Designing a minibinder against a KOW domain: a basic surface with greasy patches

The target is a KOW domain-containing protein, and the chemical problem is its charge. The site is crowded with arginines and lysines, which call for acidic partners. Between them lie greasy patches: leucines, a proline and an exposed tryptophan, which call for nonpolar or aromatic cover. A binder must serve both, placing carboxylates near the basic side chains without burying a charge against the leucines. KOW domains are best known from ribosomal proteins and transcription factors.

Target sequence: MKTHIEVSSQRRKGRRAQLGAPSNLRYKLMSAHLSKDLRKKYNVRALPVRKDDEVTVVRGTHKGTKGKVSSVYRKRWVIQIEKLTRTKANGMPYQIPIRPSQCIITKPYLNEDRKQLLARKASAKVSTKGKGEKHTTESTKKAD

The binder is a minibinder of 71 residues, built of four helices joined by loops.

Starting design: DVTRLMERVIRIVERLSRRGASLRTVYRPLRRVLRRASRSERREFRYIVRFADSRENIVIRMLLRILRELQ

Here is the predicted structure of the unmutated complex.
């Protein structure tokens, strides 16, 4: 006979919640690492790449190229960088596809949603004493 | 092509997640898909997964584990 387990079903629910976000997997796979300075600044290692992020290609034939992301194609798993084009044999230009994993983000596009994402991922606690400069109720999300 | 591999991985995770499957149940189908991929496709996929934030997602960690086993 097995001893009674006091392990609550809550732990099992937690594990299932971790697995049960498959669309989140596609989103996460379209991520690039932040530069070292930004990792220290935001306490975040990587972000999903979006349009208007500035990136530097650090791997591949186009290593060293810097530019702003013009498009993100999640179905093709690539991004396109402004002015990074190649001329086909027929003379027509085409955008060179770059994988986000070949890039680092040097300047992320910041809007309110992106700032909230950075804050949530950072989970950084205010370490300095007396930083409670506001005592208003925070309207941050409990709405998740 | 690595794109097809990525799509198959996503579809397996989506299907099994919808059914409420555990991480254990996801391992074998993922391993099978990755084993059948070419060495070049596995190498590129491993690079993509390593650049994505592997420490925050248990499926990503499992993928890296499988890719290491198949090296």
């Amino acid at each position: 006979m097995k001893t009674h387990i006091e392990v609550s079903s809550q732990r099992r629910k937690g594990r299932r919640a971790q697995l049960g976000a498959p669309s989140n997997l596609r989103y996460k796979l379209m991520s690039a690492h932040l530069s070292k300075d930004l990792r220290k600044k935001y306490n975040v290692r990587a972000l999903p790449v979006r349009k208007d992020d500035e990136v530097t290609v650090v791997r591949g034939t186009h290593k060293g190229t810097k530019g702003k992301v013009s498009s993100v194609y999640r179905k093709r798993w690539v991004i396109q960088i402004e002015k990074l084009t190649r001329t086909k044999a027929n003379g027509m230009p085409y955008q060179i596809p770059i994988r986000p994993s070949q890039c680092i983000i040097t300047k992320p596009y910041l809007n309110e949603d992106r700032k909230q994402l950075l804050a949530r991922k950072a989970s950084a606690k205010v370490s300095t004493k007396g930083k409670g400069e506001k005592h208003t109720t925070e309207s941050t999300k409990k709405a998740d | 092509d690595v794109t097809r591999l990525m799509e198959r991985v996503i579809r397996i995770v989506e299907r099994l997640s919808r059914r409420g499957a555990s991480l254990r149940t996801v391992y074998r189908p993922l391993r099978r898909v990755l084993r059948r991929a070419s060495r070049s496709e596995r190498r590129e996929f491993r690079y993509i997964v390593r650049f994505a934030d592997s420490r925050e997602n248990i499926v990503i960690r499992m993928l890296l584990r499988i890719l290491r086993e198949l090296q």

In the starting model, helix 1 of the binder lies along the target's W77, L25 and R26, with the binder's T3, M6 and I10 as nonpolar cover and E7 paired with R26. Helix 3 faces the target's R59, R99 and S101. The loop after it offers the acids D53 and E56 to the target's K121, and I60 on helix 4 covers L25 and K28.

The structures below, and every gain, loss or tie reported with them, are calculated estimates, not measurements. Each round edits the reference, meaning the best design so far, and an edit is carried forward only if the result ranks better.

1. The first round combined E44->S, on helix 3 of the binder, with N57->S, in the loop before helix 4. Predicted binding was about the same, so the starting design stayed the reference. E44 had formed a salt bridge with the target's R99, and S44 made no steady contact. N57 had rested against the target's K28, which S57 only grazed. Elsewhere, the binder's R55 came to lie against A124, and the backbone of E56 hydrogen-bonded to K28. Serine is short and uncharged, so it could not replace the ion pair; the new loop contacts may have made up for the loss.

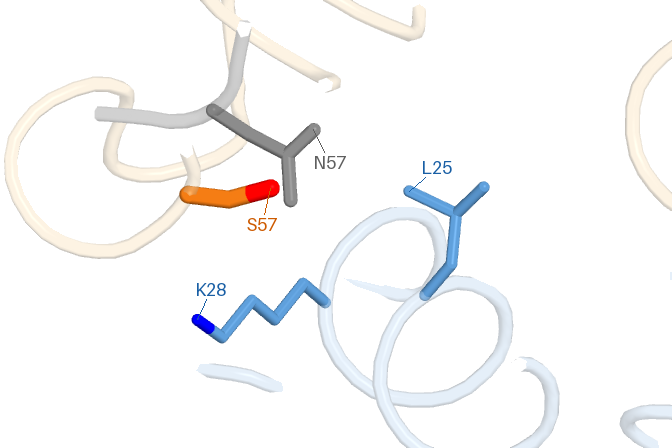
Close-up of N57->S, with the old side chain in gray, the new one in orange, and the target's L25 and K28 in blue. These views use one predicted model apiece and draw its polar contacts as dashes; the discussion ignores those that don't recur across predictions.

2. The next edit was D1->I, at the binder's N-terminus. The variant ranked worse, and the reference was unchanged. Both the old and the new side chain made only slight contact with the target's R99. On helix 3, F51 gained contact with A46 while Y47 lost its contact with R59. A likely reason for the drop is charge: aspartate carries a negative charge that suits an arginine neighbor, and isoleucine carries none.

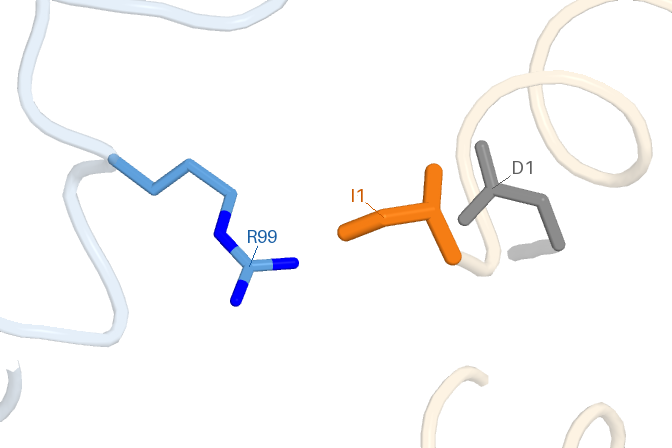
Close-up of D1->I near the target's R99, with the old binder laid onto the new pose.

3. This round made the edit F51->E, on helix 3. Predicted affinity was roughly level with the reference, which stayed in place. F51 had lain against the target's S101. E51 turned instead to H33, touching it and forming a hydrogen bond, and the binder's E56 gained a salt bridge with R120. It seems that a polar contact replaced a nonpolar one at little net cost.

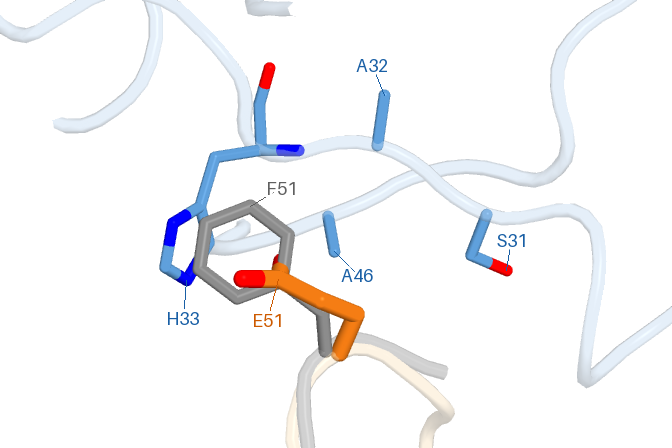
Close-up of F51->E with the target's S31, A32, H33 and A46, the old binder laid onto the new pose.

4. Here M6->A, on helix 1, was joined to I48->Y, on helix 3. The pair was predicted to destabilize the complex, and the reference was kept. M6 had covered the target's W77, and I48 had rested against R99 and S101. The variant could not be placed reliably, so its new contacts cannot be read. Alanine is probably too small to cover a tryptophan as methionine does, but the two edits were not tested apart, and either could be responsible.

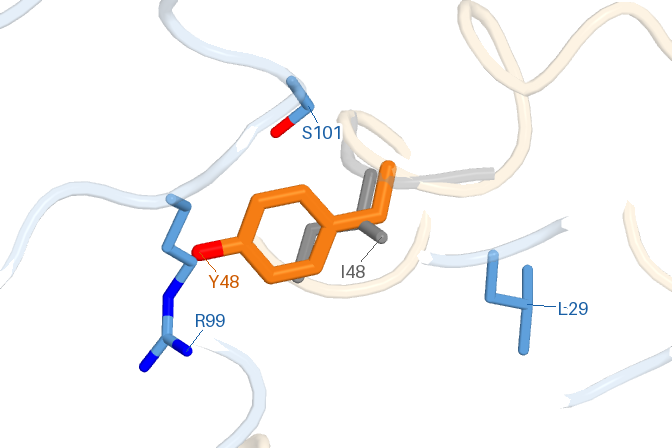
Close-up of I48->Y with the target's L29, R99 and S101, the variant laid onto the earlier design's pose.

5. The edit was S17->K, near the end of helix 1. It ranked about even with the reference, which did not change. The side chain of S17 had hydrogen-bonded to the backbone of the target's L19; that of K17 bonded to the backbone of G20 and also lay against G20 and P22. The binder's E7 gained contact with W77, and R55 with A124, while V26 lost L19 and E44 lost its salt bridge with R99. Lysine's longer chain gives it more reach, but it also adds positive charge to a basic site, which may be why nothing was gained overall.

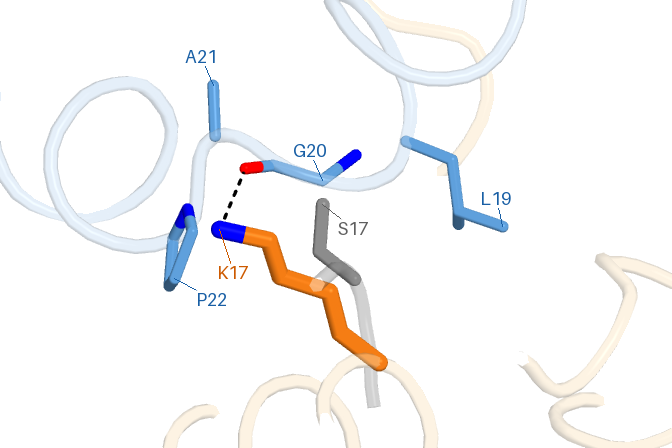
Close-up of S17->K with the target's L19, G20, A21 and P22.

6. In this round R50->I was made on helix 3. Predicted binding barely moved, and the reference stood. R50 had only brushed the target's H33, and I50 made no steady contact. The binder's E56 picked up a salt bridge with R120. With so little contact at this position to begin with, a small effect is unsurprising.

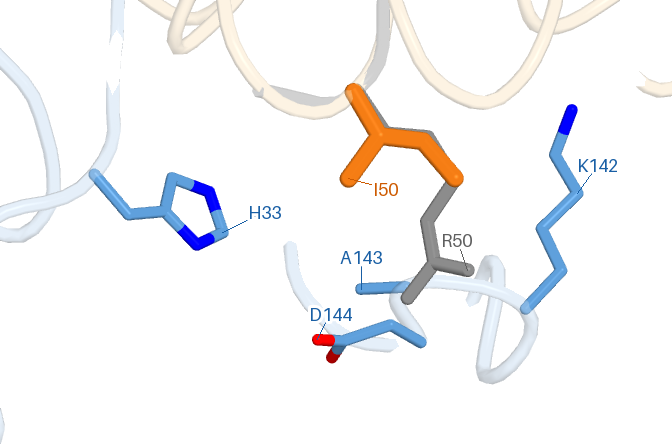
Close-up of R50->I with the target's H33, K142, A143 and D144, the old binder laid onto the new pose.

7. Position 17 was edited again, this time S17->L. The variant was predicted to be neither more nor less stable in complex, and the reference remained. Leucine's side chain cannot hydrogen-bond, so the link to the backbone of the target's L19 was gone, and L17 made no steady contact of its own. V26 also lost L19, and Y47 lost R59. Losses alone would suggest a weaker design, so the contacts do not explain the tie.

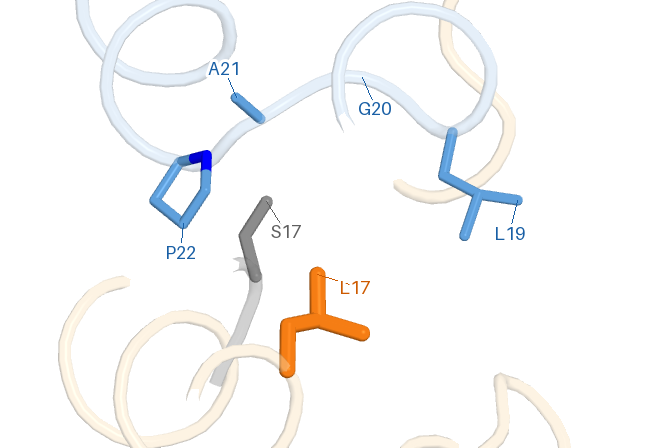
Close-up of S17->L with the target's L19, G20, A21 and P22.

8. The edit T3->P fell at the start of helix 1. It ranked on a par with the reference, which was retained. T3 had rested against the target's W77; P3 did the same and also reached R99. Both side chains are small, and proline is often tolerated in the first turn of a helix, which may be why little changed.

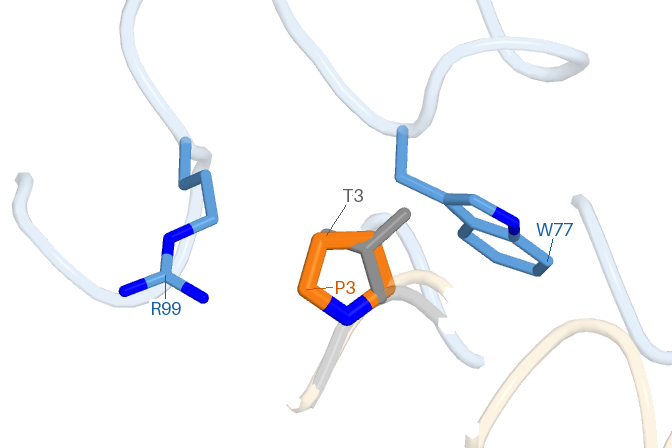
Close-up of T3->P with the target's W77 and R99, the old binder laid onto the new pose.

9. Two edits came together: E44->Q on helix 3 and V59->E on helix 4. Predicted binding was far weaker, and the reference was unchanged. E44 had paired with the target's R99, and V59 had lightly touched L19 and L25. No trustworthy placement was obtained for the variant, so its contacts are unknown. E44->S had been tolerated alongside N57->S, which makes the charge set near two leucines the likelier culprit, though the pair was never separated.

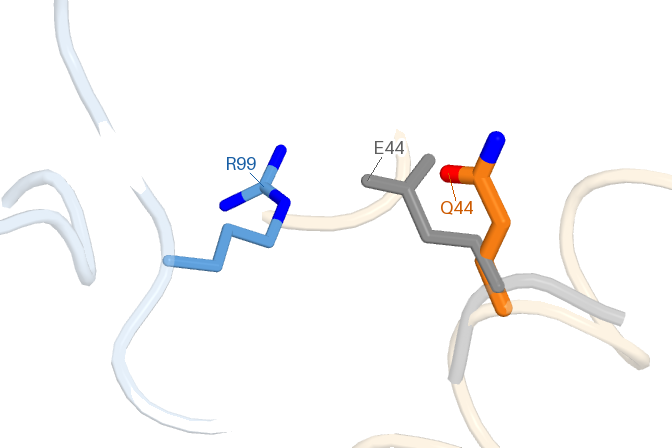
Close-up of E44->Q with the target's R99, the variant laid onto the earlier design's pose.

10. This round paired E7->R, on helix 1, with G20->A, in the binder's loop after that helix. The variant ranked far worse, and the reference was kept. E7 had held a salt bridge with the target's R26 and a hydrogen bond to W77, whereas the binder's G20 had no steady contact. The model again gave no dependable pose. Arginine would set positive charge against positive charge at R26, a plausible cause, but G20->A cannot be cleared.

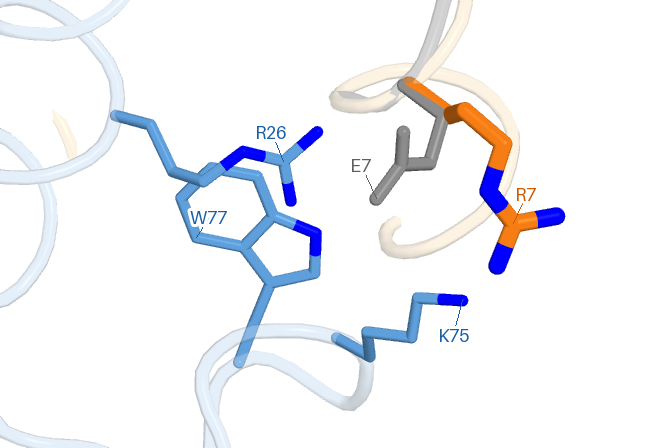
Close-up of E7->R with the target's R26, K75 and W77, the variant laid onto the earlier design's pose.

11. Y47->R and F51->I were made together on helix 3. Predicted affinity was far higher, and the double variant became the reference. Y47 had lain against the target's R59 and S101. R47 still touched R59, despite the like charge, and its side chain hydrogen-bonded to the backbone of S101. F51 had met only S101, while I51 rested against S31, A32, H33 and S101. Elsewhere, V2 reached R99, and S54 both touched and hydrogen-bonded to K28. Isoleucine's compact, nonpolar side chain seems to suit this patch, but the share owed to each edit is unknown.

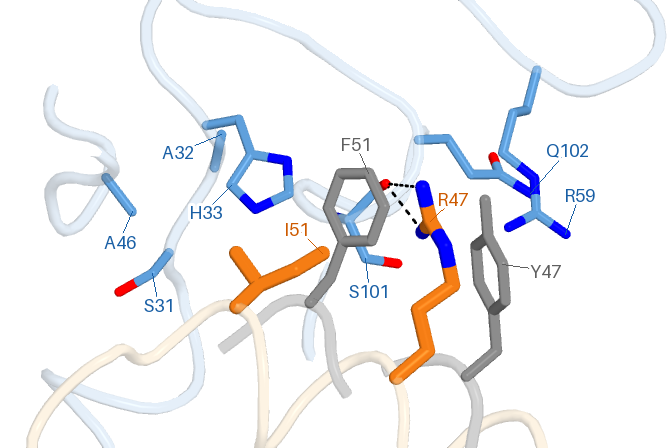
Close-up of Y47->R and F51->I with the target's S31, A32, H33, A46, R59, S101 and Q102.

12. Starting from that new reference, S54->D was made in the loop after helix 3. Predicted binding was essentially the same, and the reference held. The hydrogen bond from S54 to the target's K28 became a salt bridge from D54, as expected when an acid meets a lysine. At the same time, E44 lost its salt bridge with R99, which may have offset the gain.

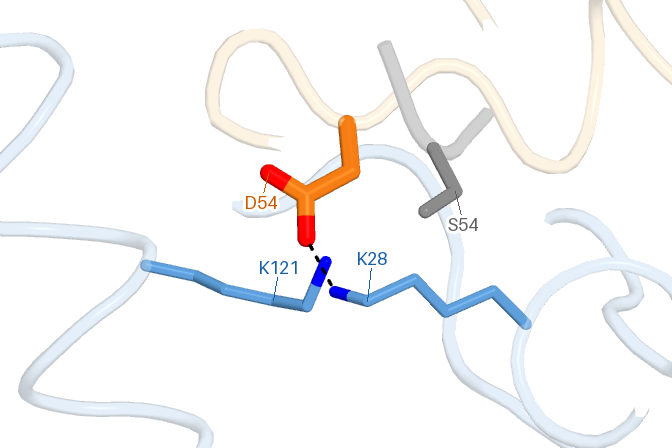
Close-up of S54->D with the target's K28 and K121.

13. E14->Y, on helix 1, was combined with N57->K, in the loop before helix 4. The pair ranked about level, and the reference did not change. Y14 rested against the target's P22, just as E14 had. N57 had lain against K28, while K57 hydrogen-bonded to N24 instead, perhaps because two lysines repel. S54 lost its hydrogen bond to K28, V59 its contact with L25, and I60 its contact with K28.

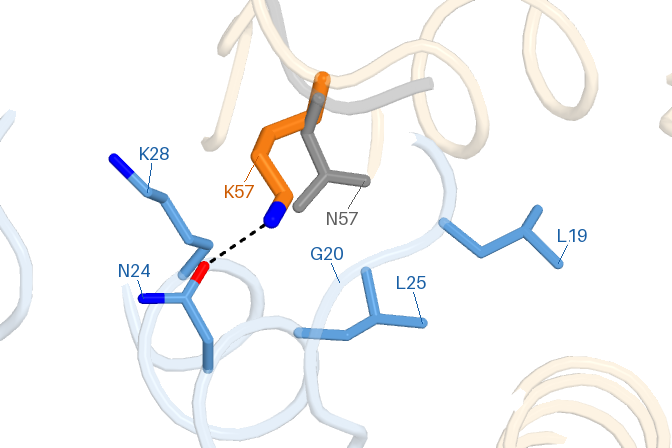
Close-up of N57->K with the target's L19, G20, N24, L25 and K28.

14. The single edit was I10->M, midway along helix 1. The variant was predicted to stabilize the complex, and it became the reference. I10 had covered the target's L25, R26 and W77; M10 kept all of these and added P22. Methionine's longer, flexible, nonpolar side chain probably accounts for the extra reach.

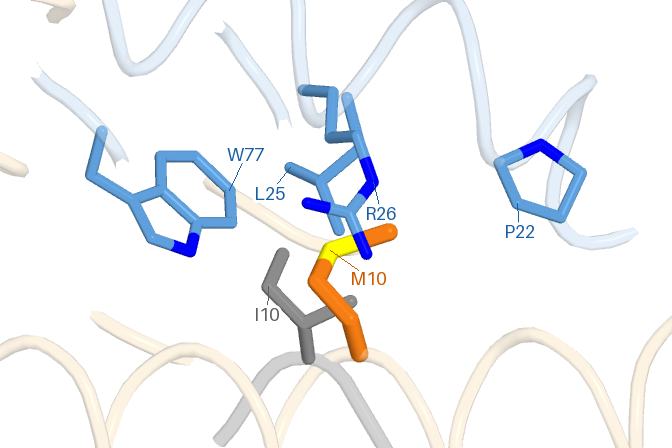
Close-up of I10->M with the target's P22, L25, R26 and W77.

15. M10->L was then tried with R18->L, both on helix 1. Predicted affinity was lower, so the reference kept M10 and R18. L10 touched the same target residues as M10, and position 18 had no steady contact before or after. S17 even gained contact with L19. The contacts do not explain the drop, and the edits were not separated.

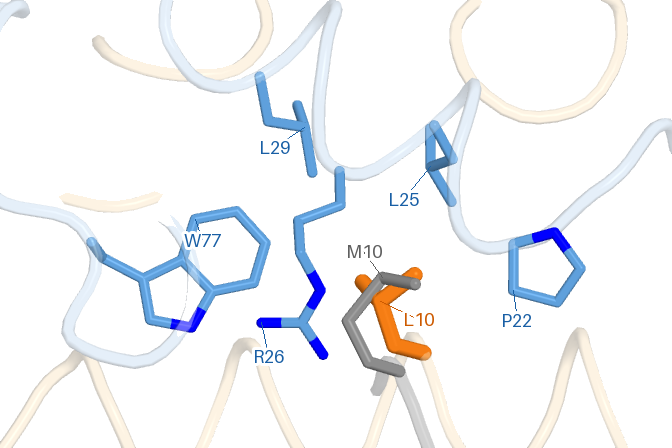
Close-up of M10->L with the target's P22, L25, R26, L29 and W77.

16. T3->Y and L16->Q were made together on helix 1. The variant ranked better and became the reference. T3 had hydrogen-bonded to the target's R99; Y3 hydrogen-bonded to R76 and lay against R76 and W77. L16 had only skimmed L19, and Q16 made no steady contact. D53 and E56 gained salt bridges with K121, and I60 gained L29, while S54 lost K28. An aromatic ring beside a tryptophan is a reasonable source of the gain, though L16->Q may have contributed.

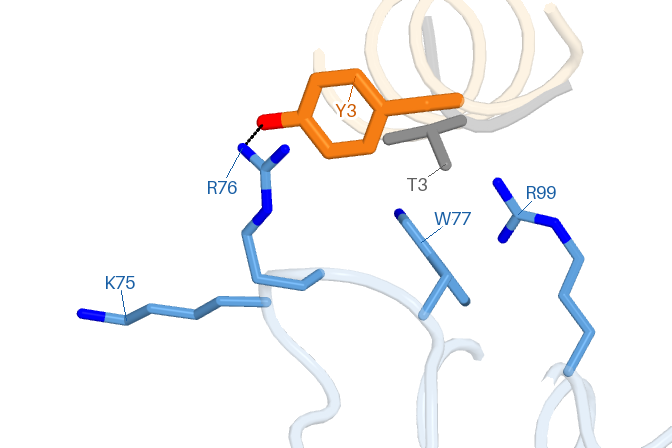
Close-up of T3->Y with the target's K75, R76, W77 and R99.

That reference is the best design overall. It carries T3->Y, I10->M, L16->Q, Y47->R and F51->I, and its predicted binding is far stronger than that of the starting design.

Final design: DVYRLMERVMRIVERQSRRGASLRTVYRPLRRVLRRASRSERREFRRIVRIADSRENIVIRMLLRILRELQ

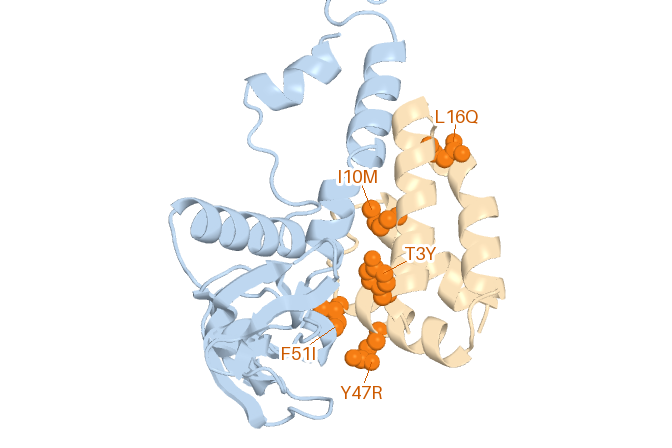
The whole final complex, with the target in pale blue, the binder in pale orange, and the side chains that differ from the start as orange spheres.

What does this target want from a binder? Along helix 1, the predictions favor nonpolar and aromatic cover for W77 and its neighbors. Methionine did better than isoleucine at position 10, and tyrosine at position 3 came with a gain, though alongside L16->Q. M6 covers W77 and L29 and looks worth keeping, although its loss was tested only together with I48->Y.

Acids suit the basic rim. E7 faces R26, and the one variant that reversed its charge fell far behind, with G20->A as a second suspect. D53 pairs with K121, and E56 with K28, R120 and K121; neither was edited, so their value is inferred from contacts alone. D1, near R99, is also favored over isoleucine. Not every salt bridge matters equally: the one between E44 and R99 disappeared in several variants that ranked level.

On helix 3, the predictions favor isoleucine at 51 against S31, A32, H33 and S101, with arginine at 47, as a pair. On helix 4, V59 and I60 cover L19, L25, K28 and L29, and a charge at 59 is best avoided, a caution that rests on a double edit. Position 17 accepted serine, lysine or leucine with little change, so it offers freedom rather than leverage.

The things to avoid, then, are positive charge facing R26, acid against the leucines, and small side chains where W77 needs cover.